# Interface mutations in a minibinder designed against RRP43

A leucine on a short helix marked the target site, offering a hydrophobic knob beside a sheet of mixed polar and nonpolar residues. The target was exosome complex component RRP43 from Bilateria, and the binder was a helical minibinder of 94 residues.

Target sequence: MAAGFKTAEPLEYHRSFLKENCRPDGRELGEFRPTTLNINSISTADGSALVKIGNTTVICGIKAELAVPPSEAQNKGYLVPNVDLPPLCSSRFRAGPPGEQAQAASQFIADVIESSDLINLEELCIEKAKLCWVLYCDIMCLDYDGNLLDACITVLLAALKTAQLPEVTINKETDLAEVDIEKKRRLKINRHPVGSSFAVFDDSIIIVDPTAEEESLSTALMTVVTDEEDRLCAVHKPGGTSLSGEKLQHCINRALTRNKEIRKLLDKVHESTKTMK

Starting binder sequence: GRRGRSFDEYEFERFRNMLFLLVFYLISFIEEAAGDDPELKEKLEILKEIEEGLEDADPEELREFGEIIFEIMAEFGFIPEDRLKEWLEYIRSQ

Modelled complex:
């Protein structure tokens, strides 16, 4: 058994597998872990979903509230993500205000929302300058084993696809909002961004979908977000060594294939809920 | 110091919001799955009572609700058994 070698020299242990074009968990370098998706199809106002990639589990709930539109965009509403990494999901996270990883994840998800055109925020406006929807997209990690960003993007998309908003009108006599909880509509999803995350070992070897241990041993991490029309929506590379244009293109190409895989999963789960209509 | 403990004002509200999210998800999931299963209907009733109590729960009540919610999450396989033990220890230390 290699347990002592694995514990004493984890980077060298991983290197021994990478030399043979494989990983300690039996995966090929370009192989993602099994991905599962649960969505709730019951007519809830707010929508929710759960995504599991290997041992990484995230849940997302959508909470809709009424507010005044942004002063700089009075014909729009808000889509506000938050990623929470509580101590429950891993011993590496501590109680208290959000740490750097949670803040960075929240910011990146916000950037993806904006750059992918996932939802047209004008759909969230009820009355210009007066009333709009705010969709709070609360993402929580239940179990952390690497590749958080891919899971967050997919769970966000899945939860938004299940969300329904009640119709709201303004009573002209009282100037108050009136909510009709019996008339609900789904959000129009314009684009379907999918994340693909990579880790770089020894500045040269690229693997997909790193576990937490693989992330800790890597020299660089990168997440590529593509959509169904093969557009590059975002790239997140928090430090580490530069990738050559050739290696970057390889990651982008792999991300395009991953997008198709995740879209198939989303369609399969969505078809299951349609048979219950 | 006076920054509080494991359940100062910030963590108290964060924990409450986390339990709302979990309860909301579980209620929706079980309603879809339950059919006429009496055990699942019993779980659903418990979760709905917890949902009603979460807004006004004090720290001791939140801890009790959390234990119930986490055990149900584990029964459905949303968290592994070894993580359940860690979650329960975390909850009890709060």
């Amino acid at each position: 058994m290699a347990a002592g070698f694995k514990t004493a020299e984890p980077l060298e242990y991983h290197r021994s597998f990478l030399k043979e074009n494989c990983r300690p968990d039996g995966r090929e370098l370009g192989e993602f872990r099994p991905t599962t998706l649960n969505i709730n199809s019951i007519s809830t106002a707010d929508g929710s979903a759960l995504v599991k990639i290997g041992n990484t589990t995230v849940i997302c709930g959508i909470k809709a509230e009424l507010a005044v539109p942004p002063s700089e965009a009075q014909n729009k509403g808000y889509l506000v993500p938050n990623v929470d990494l509580p101590p429950l999901c891993s011993s590496r996270f501590r109680a208290g205000p959000p740490g750097e990883q949670a803040q960075a994840a929240s910011q990146f998800i916000a950037d993806v929302i904006e750059s992918s055109d996932l939802i047209n925020l004008e759909e969230l406006c009820i009355e210009k300058a007066k009333l709009c929807w705010v969709l709070y997209c609360d993402i929580m990690c239940l179990d952390y084993d690497g590749n958080l960003l891919d899971a967050c993007i997919t769970v966000l998309l899945a939860a938004l696809k299940t969300a329904q908003l009640p119709e709201v009108t303004i009573n002209k006599e009282t100037d108050l909002a009136e909510v009709d909880i019996e008339k609900k509509r789904r959000l129009k999803i314009n684009r379907h961004p999918v994340g693909s995350s990579f880790a770089v070992f020894d500045d040269s070897i690229i693997i997909v979908d790193p576990t937490a241990e693989e992330e800790s041993l890597s020299t660089a991490l990168m997440t590529v977000v593509t959509d169904e029309e093969d557009r590059l929506c975002a790239v997140h590379k928090p430090g580490g060594t530069s990738l050559s244009g050739e290696k970057l293109q390889h990651c982008i190409n792999r991300a395009l294939t991953r997008n198709k895989e995740i879209r198939k999963l989303l369609d399969k789960v969505h078809e299951s809920t349609k048979t219950m209509k | 110091g006076r920054r509080g403990r494991s359940f100062d004002e910030y963590e108290f509200e964060r924990f409450r919001n986390m339990l709302f999210l979990l309860v909301f998800y579980l209620i929706s999931f079980i309603e879809e799955a339950a059919g006429d299963d009496p055990e699942l209907k019993e779980k659903l009733e418990i979760l709905k009572e917890i949902e009603e109590g979460l807004e006004d729960a004090d720290p001791e009540e939140l801890r009790e609700f959390g234990e119930i919610i986490f055990e149900i999450m584990a029964e459905f396989g949303f968290i592994p058994e070894d993580r359940l033990k860690e979650w329960l220890e975390y909850i009890r230390s709060q």

All structures and outcomes were computed predictions, and none was confirmed by experiment. In the starting model, binder helix 1 ran from the target loop at Gly96 across the sheet to target Ile42, while binder helices 3 and 4 met that leucine, Leu88. Each variant was made by mutating the baseline, the best binder so far, and its mutations were carried forward only if it came out ahead.

## 1. Positions 21, 22 and 32

The combination of p.Leu21Phe, p.Leu22Phe and p.Glu32Asp was predicted to be very harmful. On helix 1, both leucines had rested against target Met140, and the glutamate had hydrogen-bonded to target Ser41. The variant could not be placed reliably. The rings may have crowded the sheet, or the shorter aspartate may have fallen short of its partner.

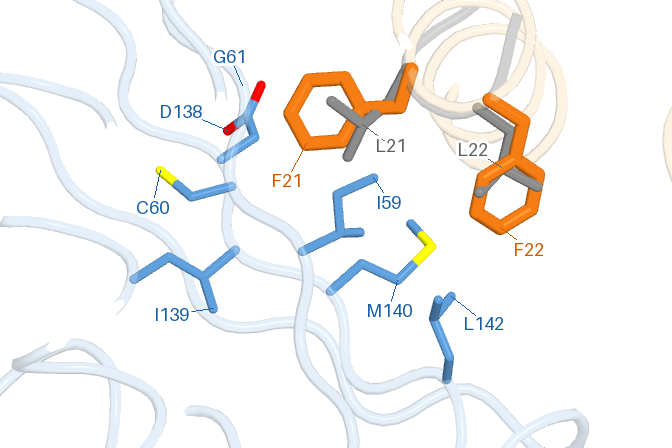
Mutations p.Leu21Phe and p.Leu22Phe, with old side chains in gray, new ones in orange, and target residues including Ile59 and Met140 in blue. These views use one predicted model apiece and draw its polar contacts as dashes; the description keeps to bonds found in a majority of the models.

## 2. Positions 11 and 21

With p.Glu11Ala and p.Leu21Val, the variant came out far behind in the prediction. Binder Glu11 had touched target Ala95 and hydrogen-bonded to the Gly96 backbone, while binder Leu21 had covered target Ile59 and Met140. No dependable complex emerged. Alanine lacks a polar side chain, and valine is shorter than leucine and less suited to helices, so either could have contributed.

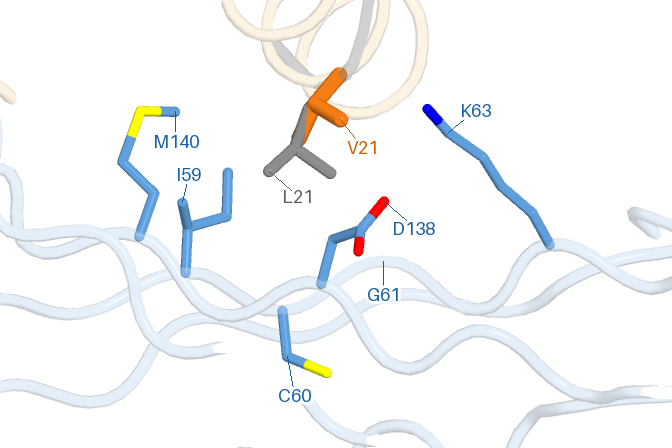
Mutation p.Leu21Val laid onto the baseline pose, near target Ile59 and Met140.

## 3. Positions 17, 32 and 80

Together, p.Asn17Leu, p.Glu32Ala and p.Pro80Tyr were computed to be probably unfavorable. Binder position 17 made no lasting contact in either form, and the new loop tyrosine only grazed target Asn55. Alanine gave up the glutamate's hydrogen bonds to target Ser41 and its packing against Ile42, a plausible but unisolated cause of the apparent decline.

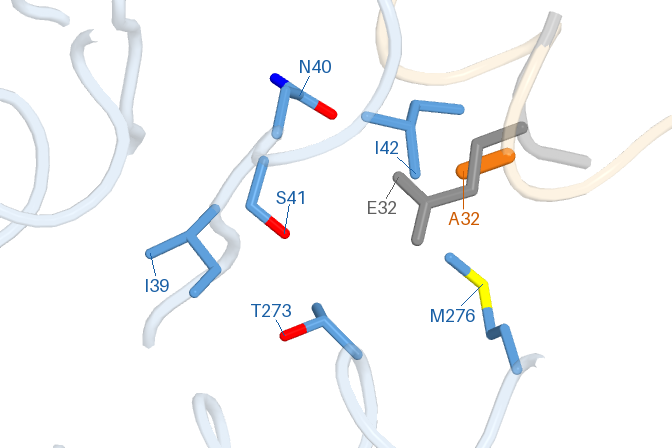
Mutation p.Glu32Ala beside target Asn40, Ser41 and Ile42.

## 4. Positions 31, 83 and 90

The variant carrying p.Glu31Asn, p.Arg83Phe and p.Tyr90His was predicted to bind far worse. Binder Glu31 had been peripheral, but Arg83 on helix 4 had formed a salt bridge with target Asp143 and a hydrogen bond to the Leu88 backbone. Binder Tyr90 had leaned on the same leucine. Phenylalanine can make neither of the arginine's polar interactions, which may partly explain why the binder's placement became uncertain.

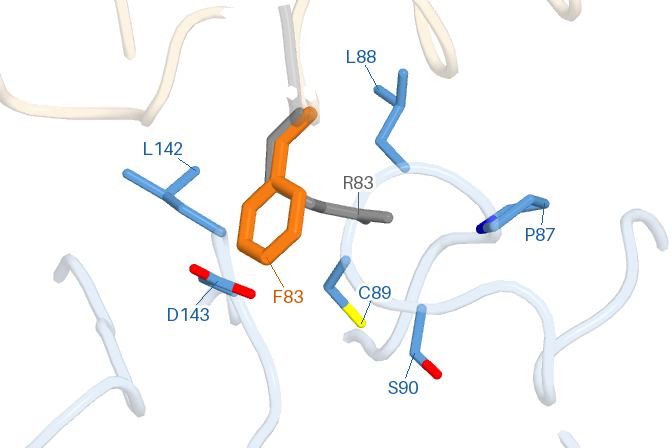
Mutation p.Arg83Phe laid onto the baseline pose, near target Leu88 and Asp143.

## 5. Positions 10 and 90

Mutations p.Tyr10Glu and p.Tyr90Pro were computed to be strongly unfavorable. The tyrosines had supported separate patches, with position 10 against target Gly96 and Pro97 and position 90 against target Leu88. No trustworthy pose remained. Losing both rings was a likely cause, and proline may also have distorted helix 4.

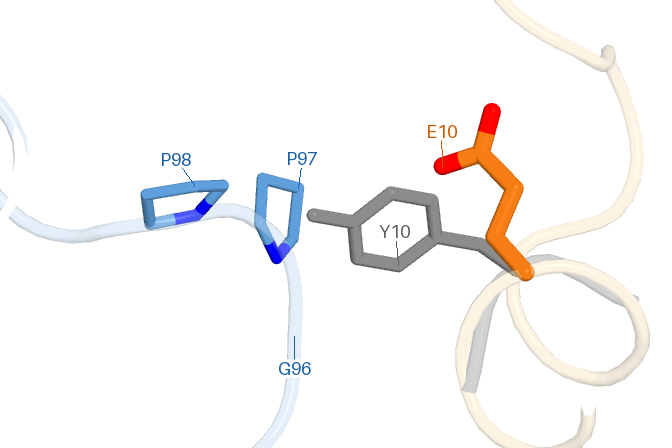
Mutation p.Tyr10Glu laid onto the baseline pose, near target Gly96, Pro97 and Pro98.

## 6. Positions 10 and 90 revisited

The pair p.Tyr10Arg and p.Tyr90Asp came out behind in the prediction. The binder shifted, leaving its arginine just brushing target Tyr136 and its aspartate just brushing target Ala95. Binder Arg14 lost its bonds to target Asp84 and Gly96, and binder Phe24 left target Ser48. Charged side chains appeared to be poor substitutes for rings on these nonpolar patches.

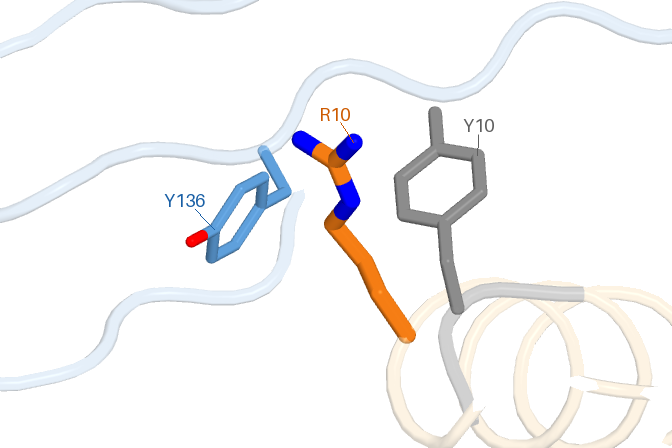
Mutation p.Tyr10Arg near target Tyr136, with the old binder laid onto the new pose.

## 7. Positions 28 and 32

With p.Ser28Ala and p.Glu32Gln, the variant was predicted to bind far better and became the baseline. On helix 1, alanine kept the serine's contact with target Asn40. Glutamine exchanged the hydrogen bonds to target Ser41 for bonds to the Ile39 backbone and Asn40, and lay against target Asn40, Ile42 and Met276. An amide can both donate and accept hydrogen bonds, which may have suited this strand, while alanine may have steadied the helix. Their contributions were not separated.

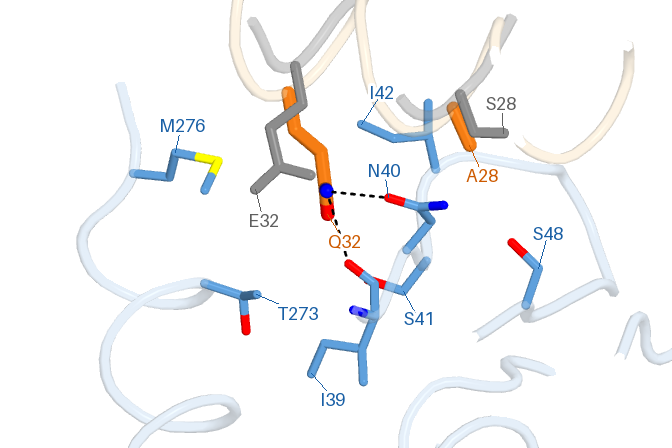
Mutations p.Glu32Gln and p.Ser28Ala beside target Ile39, Asn40, Ile42 and Met276.

## 8. Positions 21 and 90

Combining p.Leu21Met with p.Tyr90Trp was predicted to be harmful. Methionine kept the contact with target Ile59 and added Cys60, Asp138 and Met140, while tryptophan stayed on target Leu88. Elsewhere, binder Phe7 lost touch with target Gly96. The contacts did not clearly explain the decline, and broader packing was no guarantee of improvement.

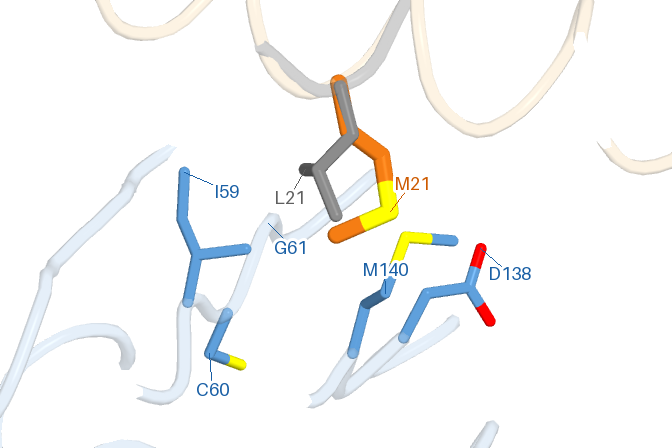
Mutation p.Leu21Met near target Ile59, Cys60, Asp138 and Met140.

## 9. Positions 18 and 25

The variant with p.Met18Leu and p.Tyr25Gln fell far behind in the prediction. In the middle of helix 1, leucine retained target Met140 but no longer reached Leu88. Glutamine hydrogen-bonded to target Ser48 and the Asn38 backbone, yet lost the tyrosine's contacts with target Asn40. Binder Gln32 also lost its bonds to target Ile39 and Asn40. The new polar contacts apparently could not make up for these losses.

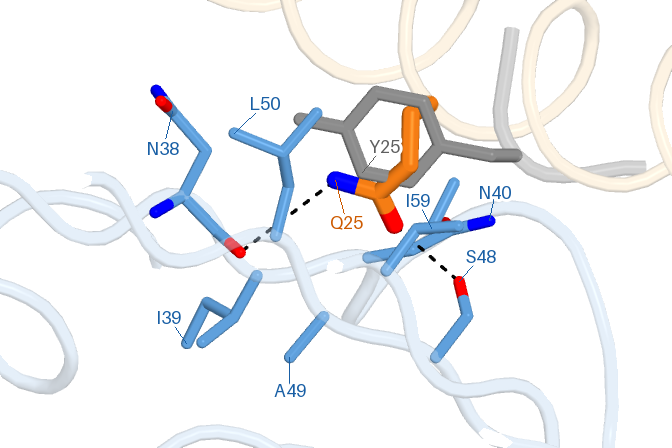
Mutation p.Tyr25Gln among target Asn38, Asn40, Ser48 and Leu50.

## 10. Positions 28 and 31

Mutations p.Ala28Ile and p.Glu31Arg were computed to be highly unfavorable. Isoleucine touched target Thr44 as well as Asn40, whereas arginine traded the glutamate's packing against target Ile42 for a glancing contact with Ser43. Binder Gln32 again lost its hydrogen bonds to target Ile39 and Asn40. A branched side chain one turn away may have held it off the strand.

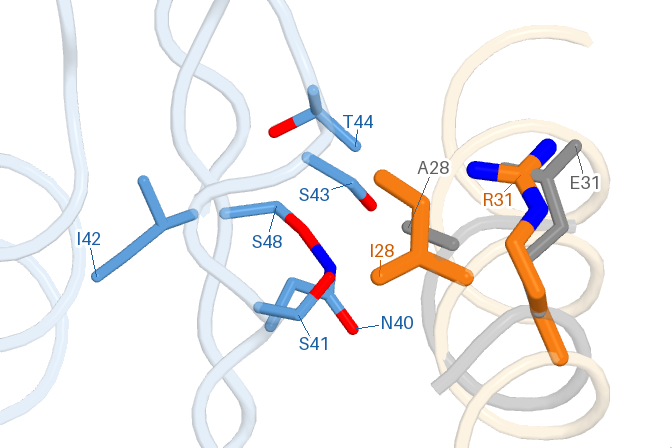
Mutations p.Ala28Ile and p.Glu31Arg beside target Asn40, Ile42, Ser43 and Thr44.

## 11. Positions 24 and 28

Introducing p.Phe24Lys and p.Ala28Tyr was predicted to be severely harmful. Binder Phe24 had covered target Ser43, Asp46 and Ser48, and binder Ala28 had sat against target Asn40. The variant had no credible pose, although lysine might in principle have paired with the aspartate. Loss of the flat ring at position 24 and excess bulk at position 28 were both possible causes.

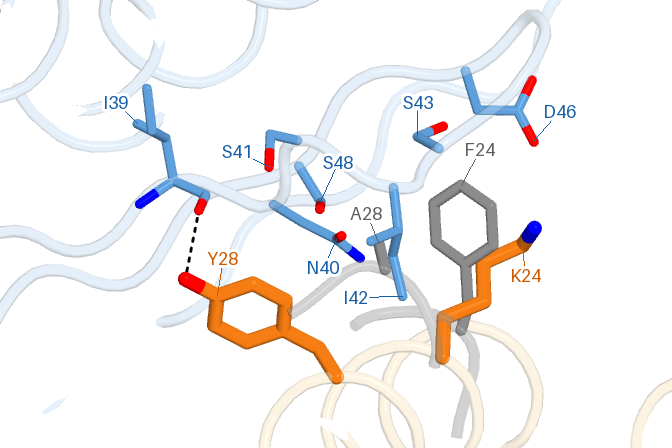
Mutations p.Phe24Lys and p.Ala28Tyr near target Asn40, Ser43, Asp46 and Ser48.

## 12. Positions 14 and 29

With p.Arg14Asp and p.Phe29Leu, the design was predicted to bind much worse. Binder Phe29 had only skimmed the target, but Arg14 had formed a salt bridge with target Asp84, touched Pro86 and hydrogen-bonded to the Gly96 backbone. The new complex was too uncertain to interpret. Charge reversal probably replaced attraction to target Asp84 with repulsion, although it was not tested alone.

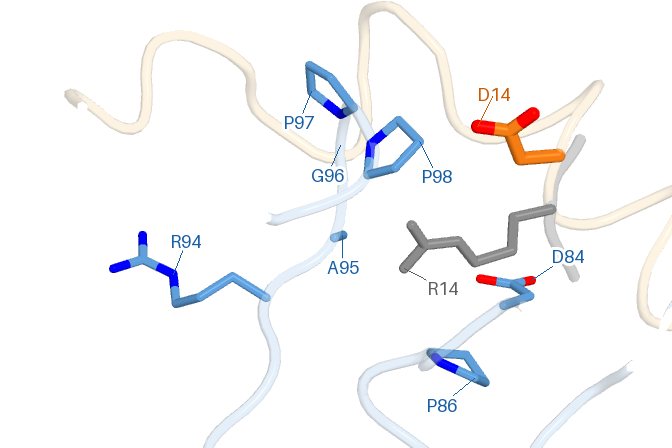
Mutation p.Arg14Asp near target Asp84, Pro86 and Gly96.

## 13. Positions 21 and 87

The pair p.Leu21Val and p.Trp87Met came out far behind in the prediction. Binder Leu21 had contacted target Ile59, and binder Trp87 on helix 4 had spanned target Leu88 and Leu142. As in the earlier variant with valine at position 21, no reliable pose was found. Both mutations reduced hydrophobic side chains and may have left gaps.

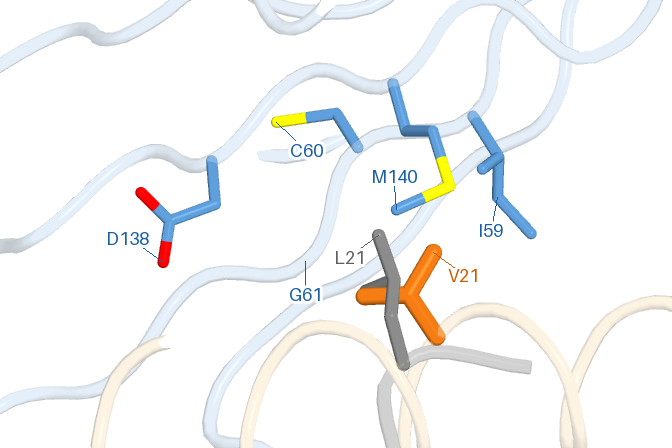
Mutation p.Leu21Val near target Ile59, Asp138 and Met140.

## 14. Positions 6, 18 and 89

Together, p.Ser6Asn, p.Met18Gln and p.Glu89Arg were predicted to be helpful, and all three entered the baseline. Binder positions 6 and 89 had no persistent target contact before or after. Glutamine gave up the methionine's contact with target Leu88, kept Met140, and gained Pro86 and a hydrogen bond to Asp84. Binder Leu21 and Leu22 picked up target Asp138 and Met140, respectively, although binder Gln32 lost target Asn40. An amide may have suited this boundary between polar and nonpolar surface, but indirect effects of the other mutations could not be excluded.

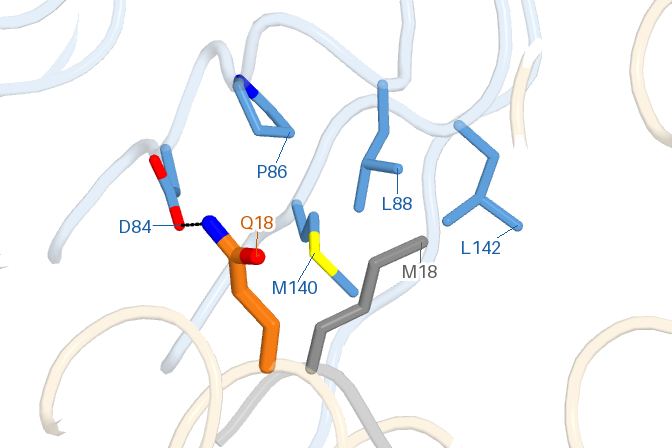
Mutation p.Met18Gln among target Asp84, Pro86, Leu88 and Met140.

## 15. Positions 10, 29 and 83

The set p.Tyr10Ala, p.Phe29Tyr and p.Arg83Ala was computed to be very unfavorable. Binder position 10 lost target Gly96 and Pro97, and position 29 lost its faint contacts. Binder Ala83 only grazed target Leu88 and could not pair with Asp143. The pose shifted, and binder Arg14 and Tyr25 lost hydrogen bonds to target Leu85 and Asn40, respectively. Removing two large side chains probably let the binder slide, despite some new packing elsewhere.

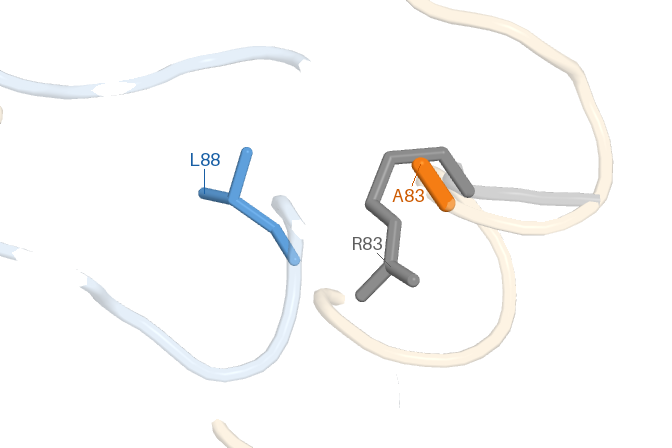
Mutation p.Arg83Ala near target Leu88, with the old binder laid onto the new pose.

## 16. Positions 12 and 90

Mutations p.Phe12Ile and p.Tyr90Trp were predicted to be harmless but brought no clear gain, so the baseline stood. Binder position 12 made no lasting contact in either form. Tryptophan kept target Leu88 and lost Pro87, while binder Arg83 gained target Cys89. This tolerance suggested that p.Leu21Met had been the liability in variant 8, although the backgrounds differed.

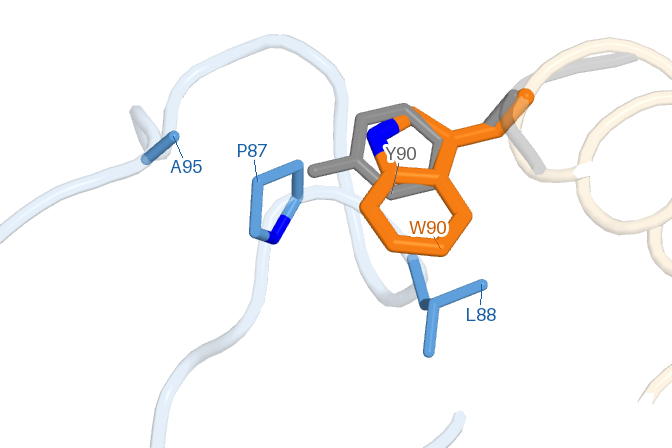
Mutation p.Tyr90Trp near target Pro87, Leu88 and Ala95.

## The resulting design and the target's preferences

Variant 14 was the best overall. It carried p.Ser6Asn, p.Met18Gln, p.Ser28Ala, p.Glu32Gln and p.Glu89Arg, had a confidently modelled interface, and was predicted to bind far better than the starting design.

Final binder sequence: GRRGRNFDEYEFERFRNQLFLLVFYLIAFIEQAAGDDPELKEKLEILKEIEEGLEDADPEELREFGEIIFEIMAEFGFIPEDRLKEWLRYIRSQ

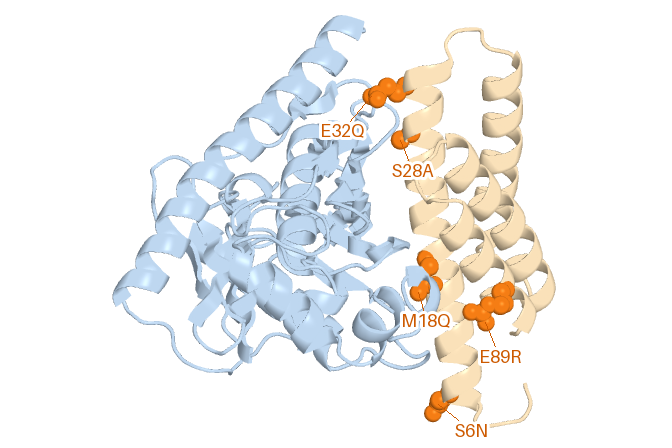
The whole final complex, with the target in pale blue, the binder in pale orange, and side chains that differ from the start as orange spheres.

The predictions favored a helix 1 with a hydrophobic center and polar side chains on either flank. At the center, binder Leu21 and Leu22 covered the target patch of Ile59 and Met140, while the rings of binder Phe24 and Tyr25 lay along target Asp46 to Leu50. On one flank, binder Arg14 and Gln18 engaged target Asp84, with binder Tyr10 against target Gly96 and Pro97. On the other, the favored pairing was a small alanine at position 28 and a glutamine at position 32 that reached the backbone of target Ile39 and Ser41.

Around target Leu88, the favored design placed aromatic side chains at binder positions 70, 87 and 90, the last accepting tyrosine or tryptophan, and paired binder Arg83 with target Asp143. The predictions disfavored variants that removed the main interface rings or arginines, enlarged position 28, or replaced Leu21 with phenylalanine, valine or methionine. Because every variant combined mutations, these preferences for individual positions remained inferences.